Q: What is the target?

A: It is holo-[acyl-carrier-protein] synthase from Spirochaetia, the enzyme that attaches a phosphopantetheine arm to acyl carrier protein.

Q: The target sequence is: MILGLGTDIVENKRIARIFKRHGRHFLERIFTEEEIEYCLSHQDPVPYLAARFAVKEAAVKALNIRERIGLLYRDIEVAGRVYGKKKLRLNGRAGDIAENLGVKHHHLSLTHSDDLSVAVVIFES

The starting design, a 64-residue minibinder, is: GVKVYEIRAGNVRVVYETEPTDDPDLVDLVIWVYKDGKEVPYVNLGVTEAEAKRLAEKQLAYFQ

Here is the predicted structure of the unmutated complex.
């Protein structure tokens, strides 16, 4: 049974401007170290960072979280090997909400172009 | 350009930044909440300046 569905679209340039202004400090508060290492391994990390930000926003929508106070972006993580399927990991408050809803399976798809990043998240029982 | 604001109550300090977008009615918002040696960001892309202020004030009130 599908318990939730979320999608998000992010303009890459808007993430680029925030990253330029704050540098790695911003990244460390939004992304996990694994996410940062993966994204920075690319010649242009911005589309990859924006796609992971879009995943976090899509997951919030899929959990029907209305108030994000106390929710950490880092608790919604895109994980996976270079040659493997991207996986969603939920920790902290996001993990607790998912468990209380009865989420057993996560589904994630993300993509980006030069200009835009898109994510879809589905939670199933 | 980027504007930076600071609001405080008790041991909570909220710094928020607004950056113009291509839409003259909207800004991109980053809020930093400082409490008890912790620093927590919130990002809201494409909000009015009035909404940016209201969101920052909600953060300040919540963490008291």
């Amino acid at each position: 049974m599908i318990l939730g569905l979320g999608t998000d679209i992010v303009e890459n340039k808007r993430i680029a401007r925030i990253f330029k202004r704050h540098g790695r400090h911003f990244l460390e508060r939004i992304f996990t170290e694994e996410e940062i290492e993966y994204c920075l391994s690319h010649q242009d990390p911005v589309p990859y960072l924006a796609a992971r930000f879009a995943v976090k926003e899509a997951a919030v929508k899929a959990l029907n979280i209305r108030e994000r106070i106390g929710l950490l972006y880092r608790d919604i993580e895109v994980a996976g090997r270079v040659y493997g399927k991207k996986k969603l990991r939920l920790n902290g408050r996001a993990g607790d909400i998912a468990e209380n809803l009865g989420v057993k399976h996560h589904h994630l798809s993300l993509t980006h172009s030069d200009d835009l990043s898109v994510a879809v998240v589905i939670f199933e029982s | 350009g980027v504007k930076v604001y600071e609001i405080r109550a008790g041991n909570v300090r909220v710094v928020y930044e607004t950056e113009p977008t291509d839409d003259p009615d909207l800004v991109d918002l980053v809020i930093w909440v400082y409490k008890d040696g912790k620093e927590v960001p919130y990002v809201n892309l494409g909000v009015t300046e009035a909404e940016a202020k209201r969101l920052a004030e909600k953060q300040l009130a919540y963490f008291q």

Where do they meet?

A: The target's site has a basic helical face, including K13, R14, R17, R21 and R29, with hydrophobic I18, F26, I30 and F53 nearby and a loop spanning E67 to L72. The binder approaches mainly with its second, third and fourth strands and its helix. All structures and effects of edits here are computed predictions, not measurements.

Q: The first candidate carries T21V, P41A and G46D. Binder P41, on strand four, rests against target R29 and I30, while T21 and G46 graze target R14. Is predicted binding weaker or stronger?

A: Much weaker, with no reliable placement on the target. That leaves no new contacts to show which edit is responsible, and the starting design stays.

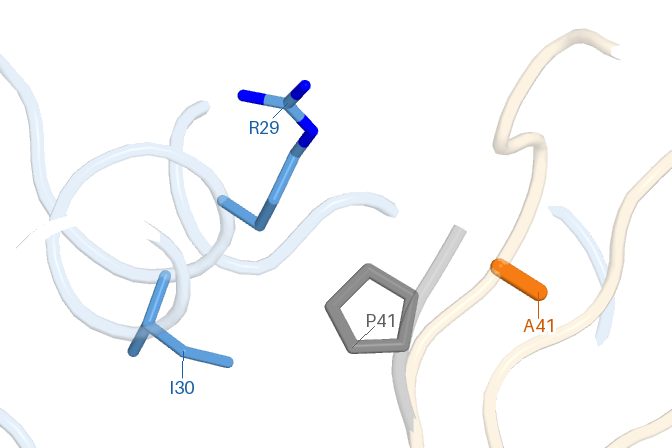
P41A is overlaid on the earlier pose near target R29 and I30, with the old side chain gray, the new one orange and target residues blue. Here and below, any dashes link polar atoms that lie close in one sampled model; some don't hold up in repeat predictions, and the text doesn't count them.

Q: Binder D28 pairs with target R14, E39 with target H25 and R29, and L45 leans on target R14. Do D28W, E39T and L45A disrupt the modelled association?

A: Yes, severely, and no dependable pose emerges. Removing two acids that face arginines plausibly costs charge pairing, though the shortened leucine may contribute.

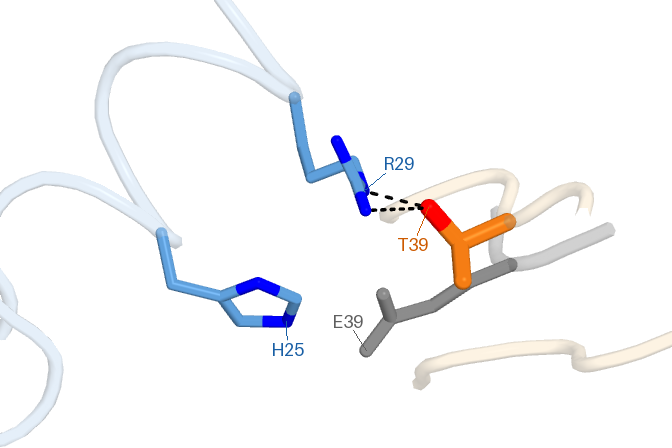
E39T is shown with target H25 and R29.

Q: If E39L and L45V were made, altering those same strand-four contacts but keeping binder D28, would predicted binding suffer?

A: Yes, greatly, again without a clear pose. Leucine cannot reproduce the glutamate's salt bridge or hydrogen bond, a likely cost that cannot be separated from that of L45V.

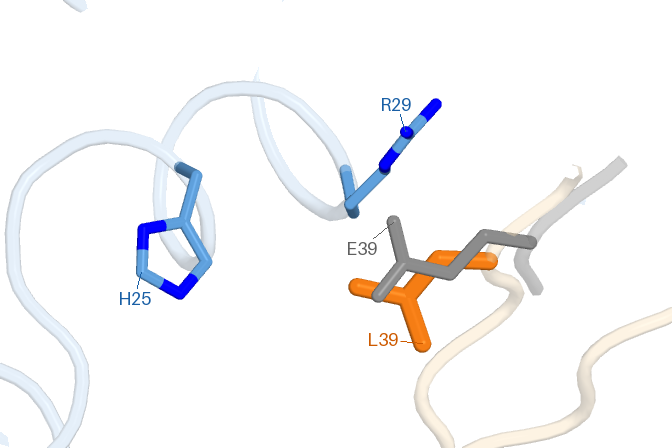
E39L is shown with target H25 and R29.

Q: Binder W32, on strand three, lies against target H22, H25, F26 and R29. Binder Y42 touches target I69 and hydrogen-bonds to the G70 backbone. Is predicted binding gained or reduced with W32E and Y42G?

A: Reduced, and the placement is uncertain. Losing both rings probably strips packing surface from the target's helical face and loop at once.

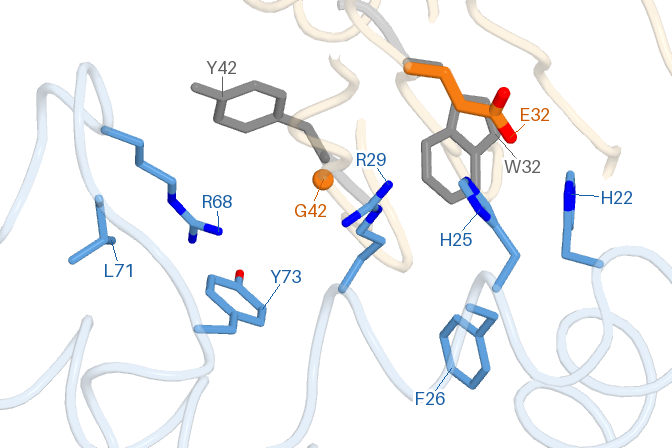
W32E and Y42G are shown with target H22, H25, F26, R29, R68, L71 and Y73.

Q: Binder E17, on strand two, pairs with target R21 and H22, D28 with target R14, and P41 meets target R29 and I30. Is E17R, D28H and P41N an upgrade or a downgrade?

A: A large predicted downgrade, with no settled pose. Two salt-bridging acids go and a positive charge arrives opposite a basic surface, so electrostatics is a reasonable suspect.

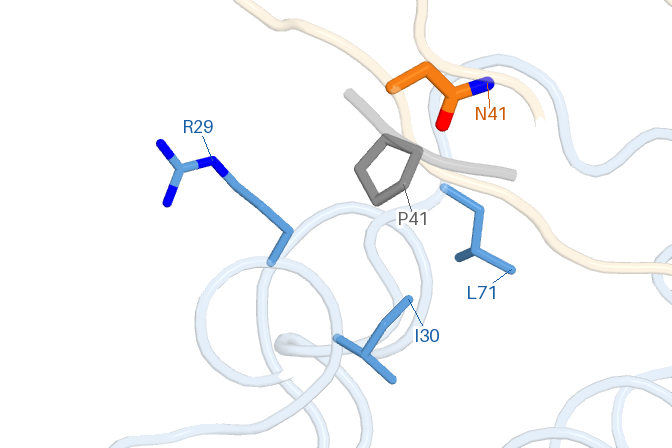
P41N is overlaid on the earlier pose near target R29, I30 and L71.

Q: Binder V30, on strand three, touches target I18, and P41 touches target R29 and I30. With V30L and P41A, how would the binder fare against the best design so far?

A: Likely far better, and both edits carry forward. L30 now meets target H22 and F26, A41 keeps target R29, and binder R54 gains a salt bridge to target E67. The longer leucine may fill the space beside those rings better, although neither edit is tested alone.

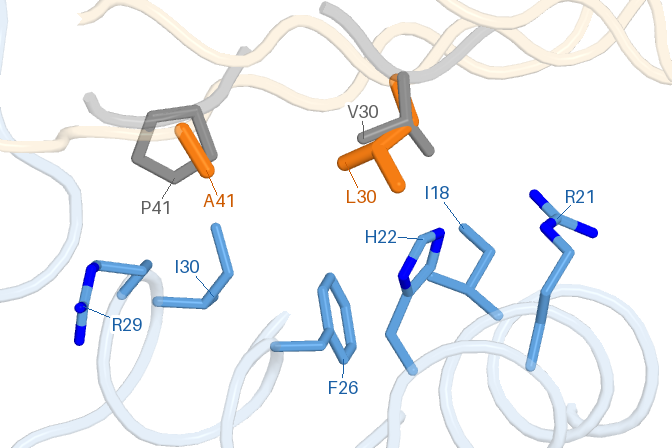
V30L and P41A are shown with target I18, R21, H22, F26, R29 and I30.

Q: Now binder A41 touches target R29, and N44 brushes target R68. Q59, on the binder's helix, contacts target I69 and hydrogen-bonds to the R68 and G70 backbone. Weaker or stronger with A41G, N44H and Q59Y?

A: Much weaker, by prediction. H44 gains a hydrogen bond to target R68, but G41 hardly reaches the target and Y59 keeps only the I69 contact. The lost backbone bonds and methyl group may outweigh the gain.

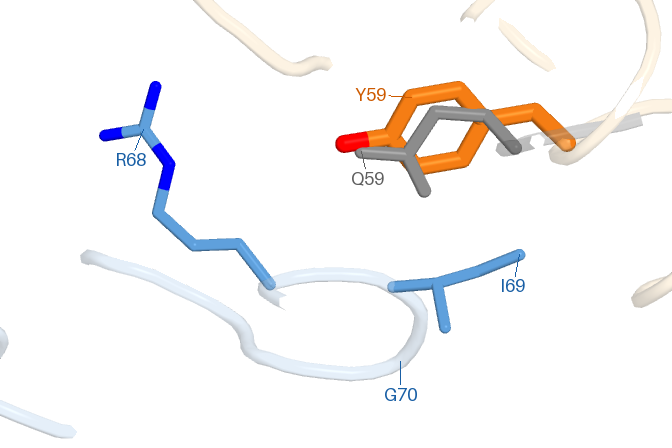
Q59Y is shown with target R68, I69 and G70.

Q: In the best design so far, Y42 lies against target G70 and Y73, F63 meets target G70, and Y34 has no lasting contact. Do Y34K, Y42F and F63Y disrupt association?

A: No, predicted association improves, and all three are kept. F42 contacts target G70, L71 and L72, Y63 stays on G70, and K34 has no steady partner. Phenylalanine may suit this nonpolar stretch better than tyrosine, but the credit belongs to the set.

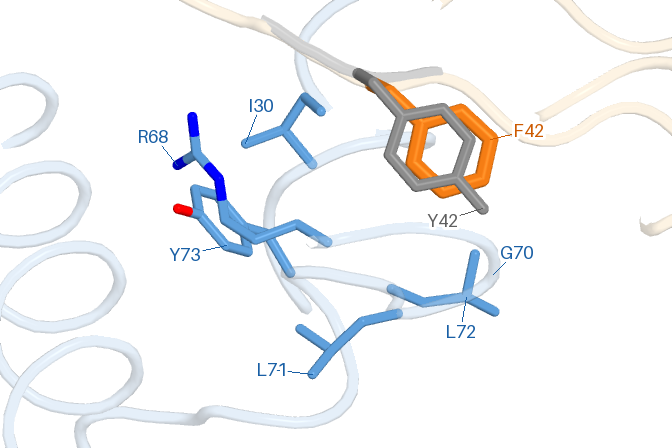
Y42F is shown with target I30, R68, G70, L71, L72 and Y73.

Q: Binder W32 still covers target H22, H25, F26 and R29, while K58 on the helix pairs with target E67 and touches I69. Would binding suffer with W32S and K58M?

A: Yes, it is predicted to suffer badly. S32 makes no stable contact, and M58 keeps target I69 without the salt bridge. Serine is presumably too small to replace the indole, and the lost charge may add to the cost.

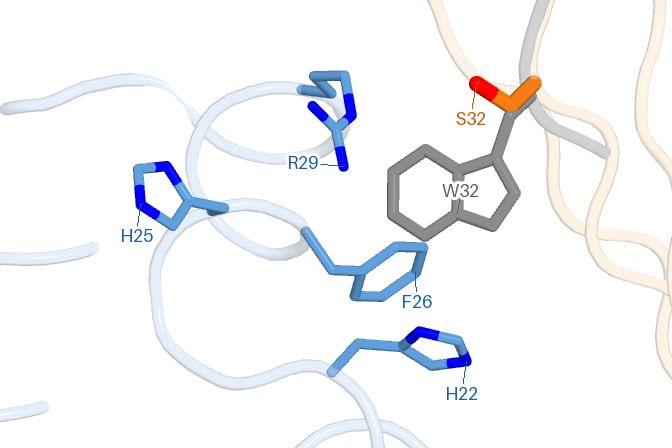
W32S is shown with target H22, H25, F26 and R29.

Q: Binder F42 lines target G70 to L72, and Y62 on the helix covers target I69 and G70. Is binding gained or reduced with F42K and Y62I?

A: Sharply reduced in the prediction, with no trustworthy pose. The target loop probably prefers broad rings to a charged chain and a smaller, branched one.

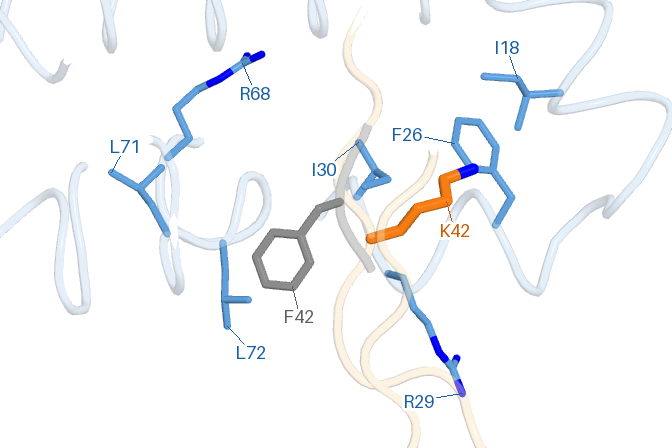
F42K is overlaid on the earlier pose near target residues including F26, I30, L71 and L72.

Q: Binder E17 engages target R21 and H22, and Q59 bonds to the target loop's backbone. Is E17Q with Q59W an upgrade or a downgrade?

A: A steep computed downgrade. Q17 keeps the hydrogen bond to target H22 but loses the salt bridge. W59 lies across target R68 to G70 without the backbone bonds. Added bulk seems a poor substitute for these polar links.

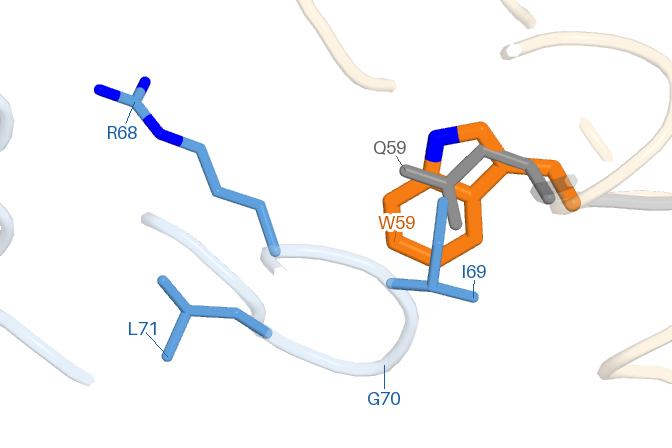
Q59W is shown with target R68, I69, G70 and L71.

Q: D22, in a binder loop, pairs with target K13, and Y62 covers target I69 and G70. How would a candidate with D22T and Y62V fare?

A: Likely far worse than the best design so far. T22 has no steady partner, V62 reaches only target I69, and binder F42 loses target G70 and L72. Both the missing charge pair and a looser hold on the target loop could matter.

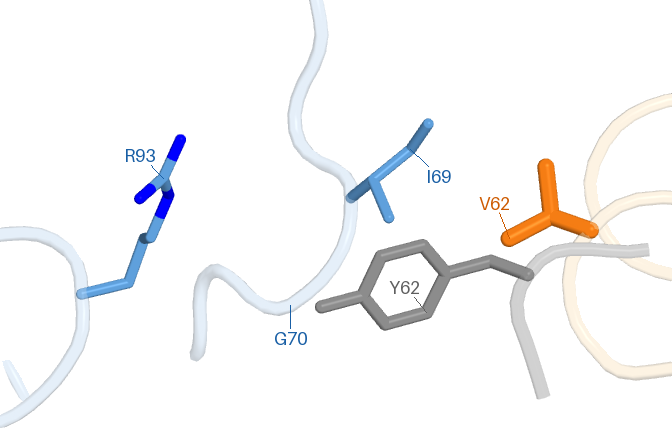
Y62V is shown with target I69, G70 and R93.

Q: Binder D22 pairs with target K13 and K58 with target E67, while L55 on the helix skims target I69. Weaker or stronger with D22E, L55R and K58Y?

A: Weaker, as modelled. E22 preserves its salt bridge, R55 finds no partner, and Y58 touches target I69 without pairing with E67. Binder Q59 and Y63 also lose loop contacts, suggesting that the trouble lies along the helix.

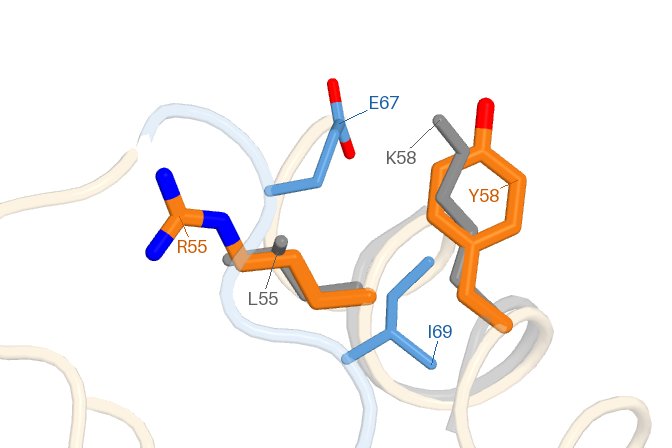
K58Y and L55R are shown with target E67 and I69.

Q: Binder V4 and R13, on strands one and two, have no steady target contact, and L45 now touches target F53. Do V4T, R13K and L45F disrupt association?

A: No, predicted association is about the same, and the edits are not kept. F45 adds target R14, I15 and I18, while binder L30 trades target H22 for F26 and V43 loses target I30. The ring apparently fits, but more contacts need not mean a better design.

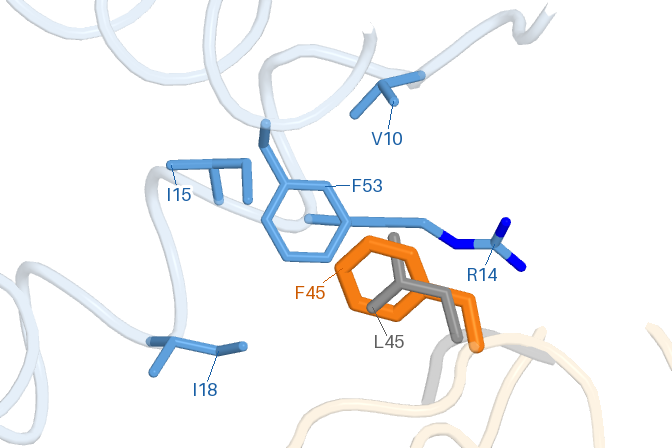
L45F is shown with target V10, R14, I15, I18 and F53.

Q: Binder Y62 and Y63 both rest on target G70, with Y62 also on I69. Would binding suffer with Y62I and Y63I?

A: Yes, a large loss is expected. I62 retains only target I69, I63 loses contact, and binder F42 again slips off target G70 and L72. Flat rings probably cover the exposed backbone at a glycine better than branched side chains do.

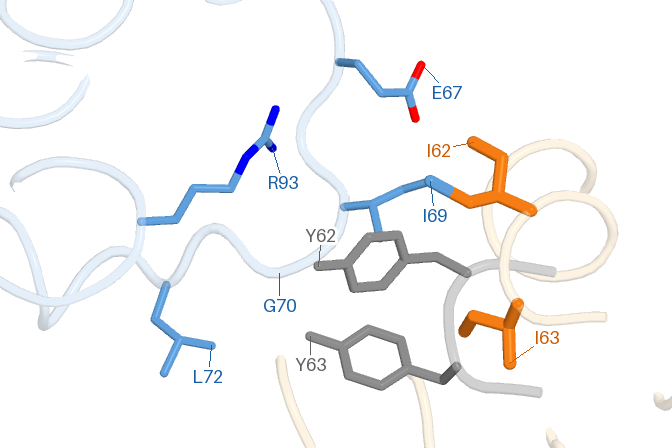
Y62I and Y63I are shown with target E67, I69, G70, L72 and R93.

Q: On strand four, binder V43 contacts target I30 and F53, and L45 also meets F53. Is binding gained or reduced with V43W and L45E?

A: Predicted binding is greatly reduced. W43 reaches widely, including target I18, F26 and F53, and E45 pairs with target R14. However, binder E19 and D22 lose their salt bridges to target R21 and K13. The tryptophan may shift the binder, or the acid may sit poorly beside a hydrophobic patch.

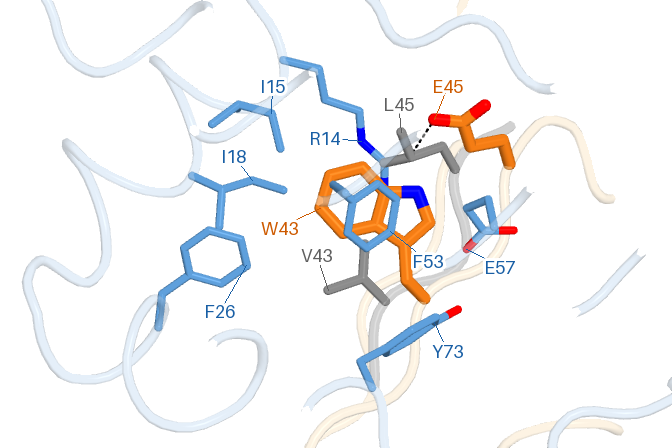
V43W and L45E are shown with target R14, I15, I18, F26, F53, E57 and Y73.

Q: Which design comes out best overall?

A: The one carrying V30L, Y34K, P41A, Y42F and F63Y, which has a confidently modelled interface and is predicted to bind far better than the start.

Its sequence is: GVKVYEIRAGNVRVVYETEPTDDPDLVDLLIWVKKDGKEVAFVNLGVTEAEAKRLAEKQLAYYQ

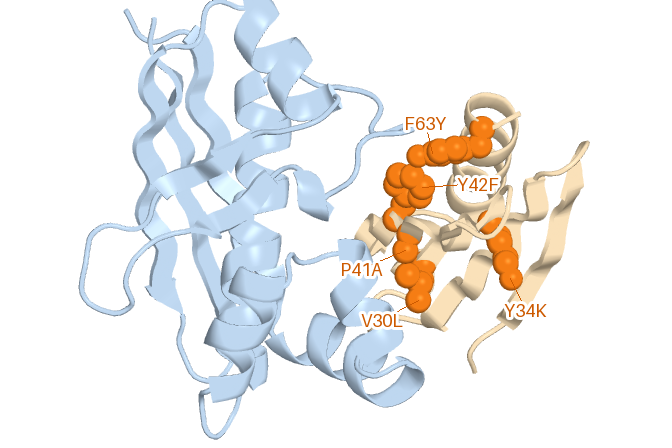
The whole final complex is shown with the target pale blue, the binder pale orange and side chains that differ from the start as orange spheres.

Q: What does this target want from a binder?

A: Since the edits come in groups, each position's role is an inference. The predictions favor acids at binder positions 17, 19, 22, 28 and 39, facing target K13, R14, R21 and R29. Against the target's helices they favor a large aromatic at binder position 32, leucine at 30 together with alanine at 41, and hydrophobic residues at 43 and 45, where valine suits the first and leucine or phenylalanine the second.

Along the target loop, they favor phenylalanine at binder position 42, aromatics at 62 and 63, glutamine at 59 for backbone hydrogen bonds, and lysine at 58 opposite target E67. They argue against removing the acids, replacing the interface rings with small or charged residues, and adding bulk at the expense of salt bridges and hydrogen bonds.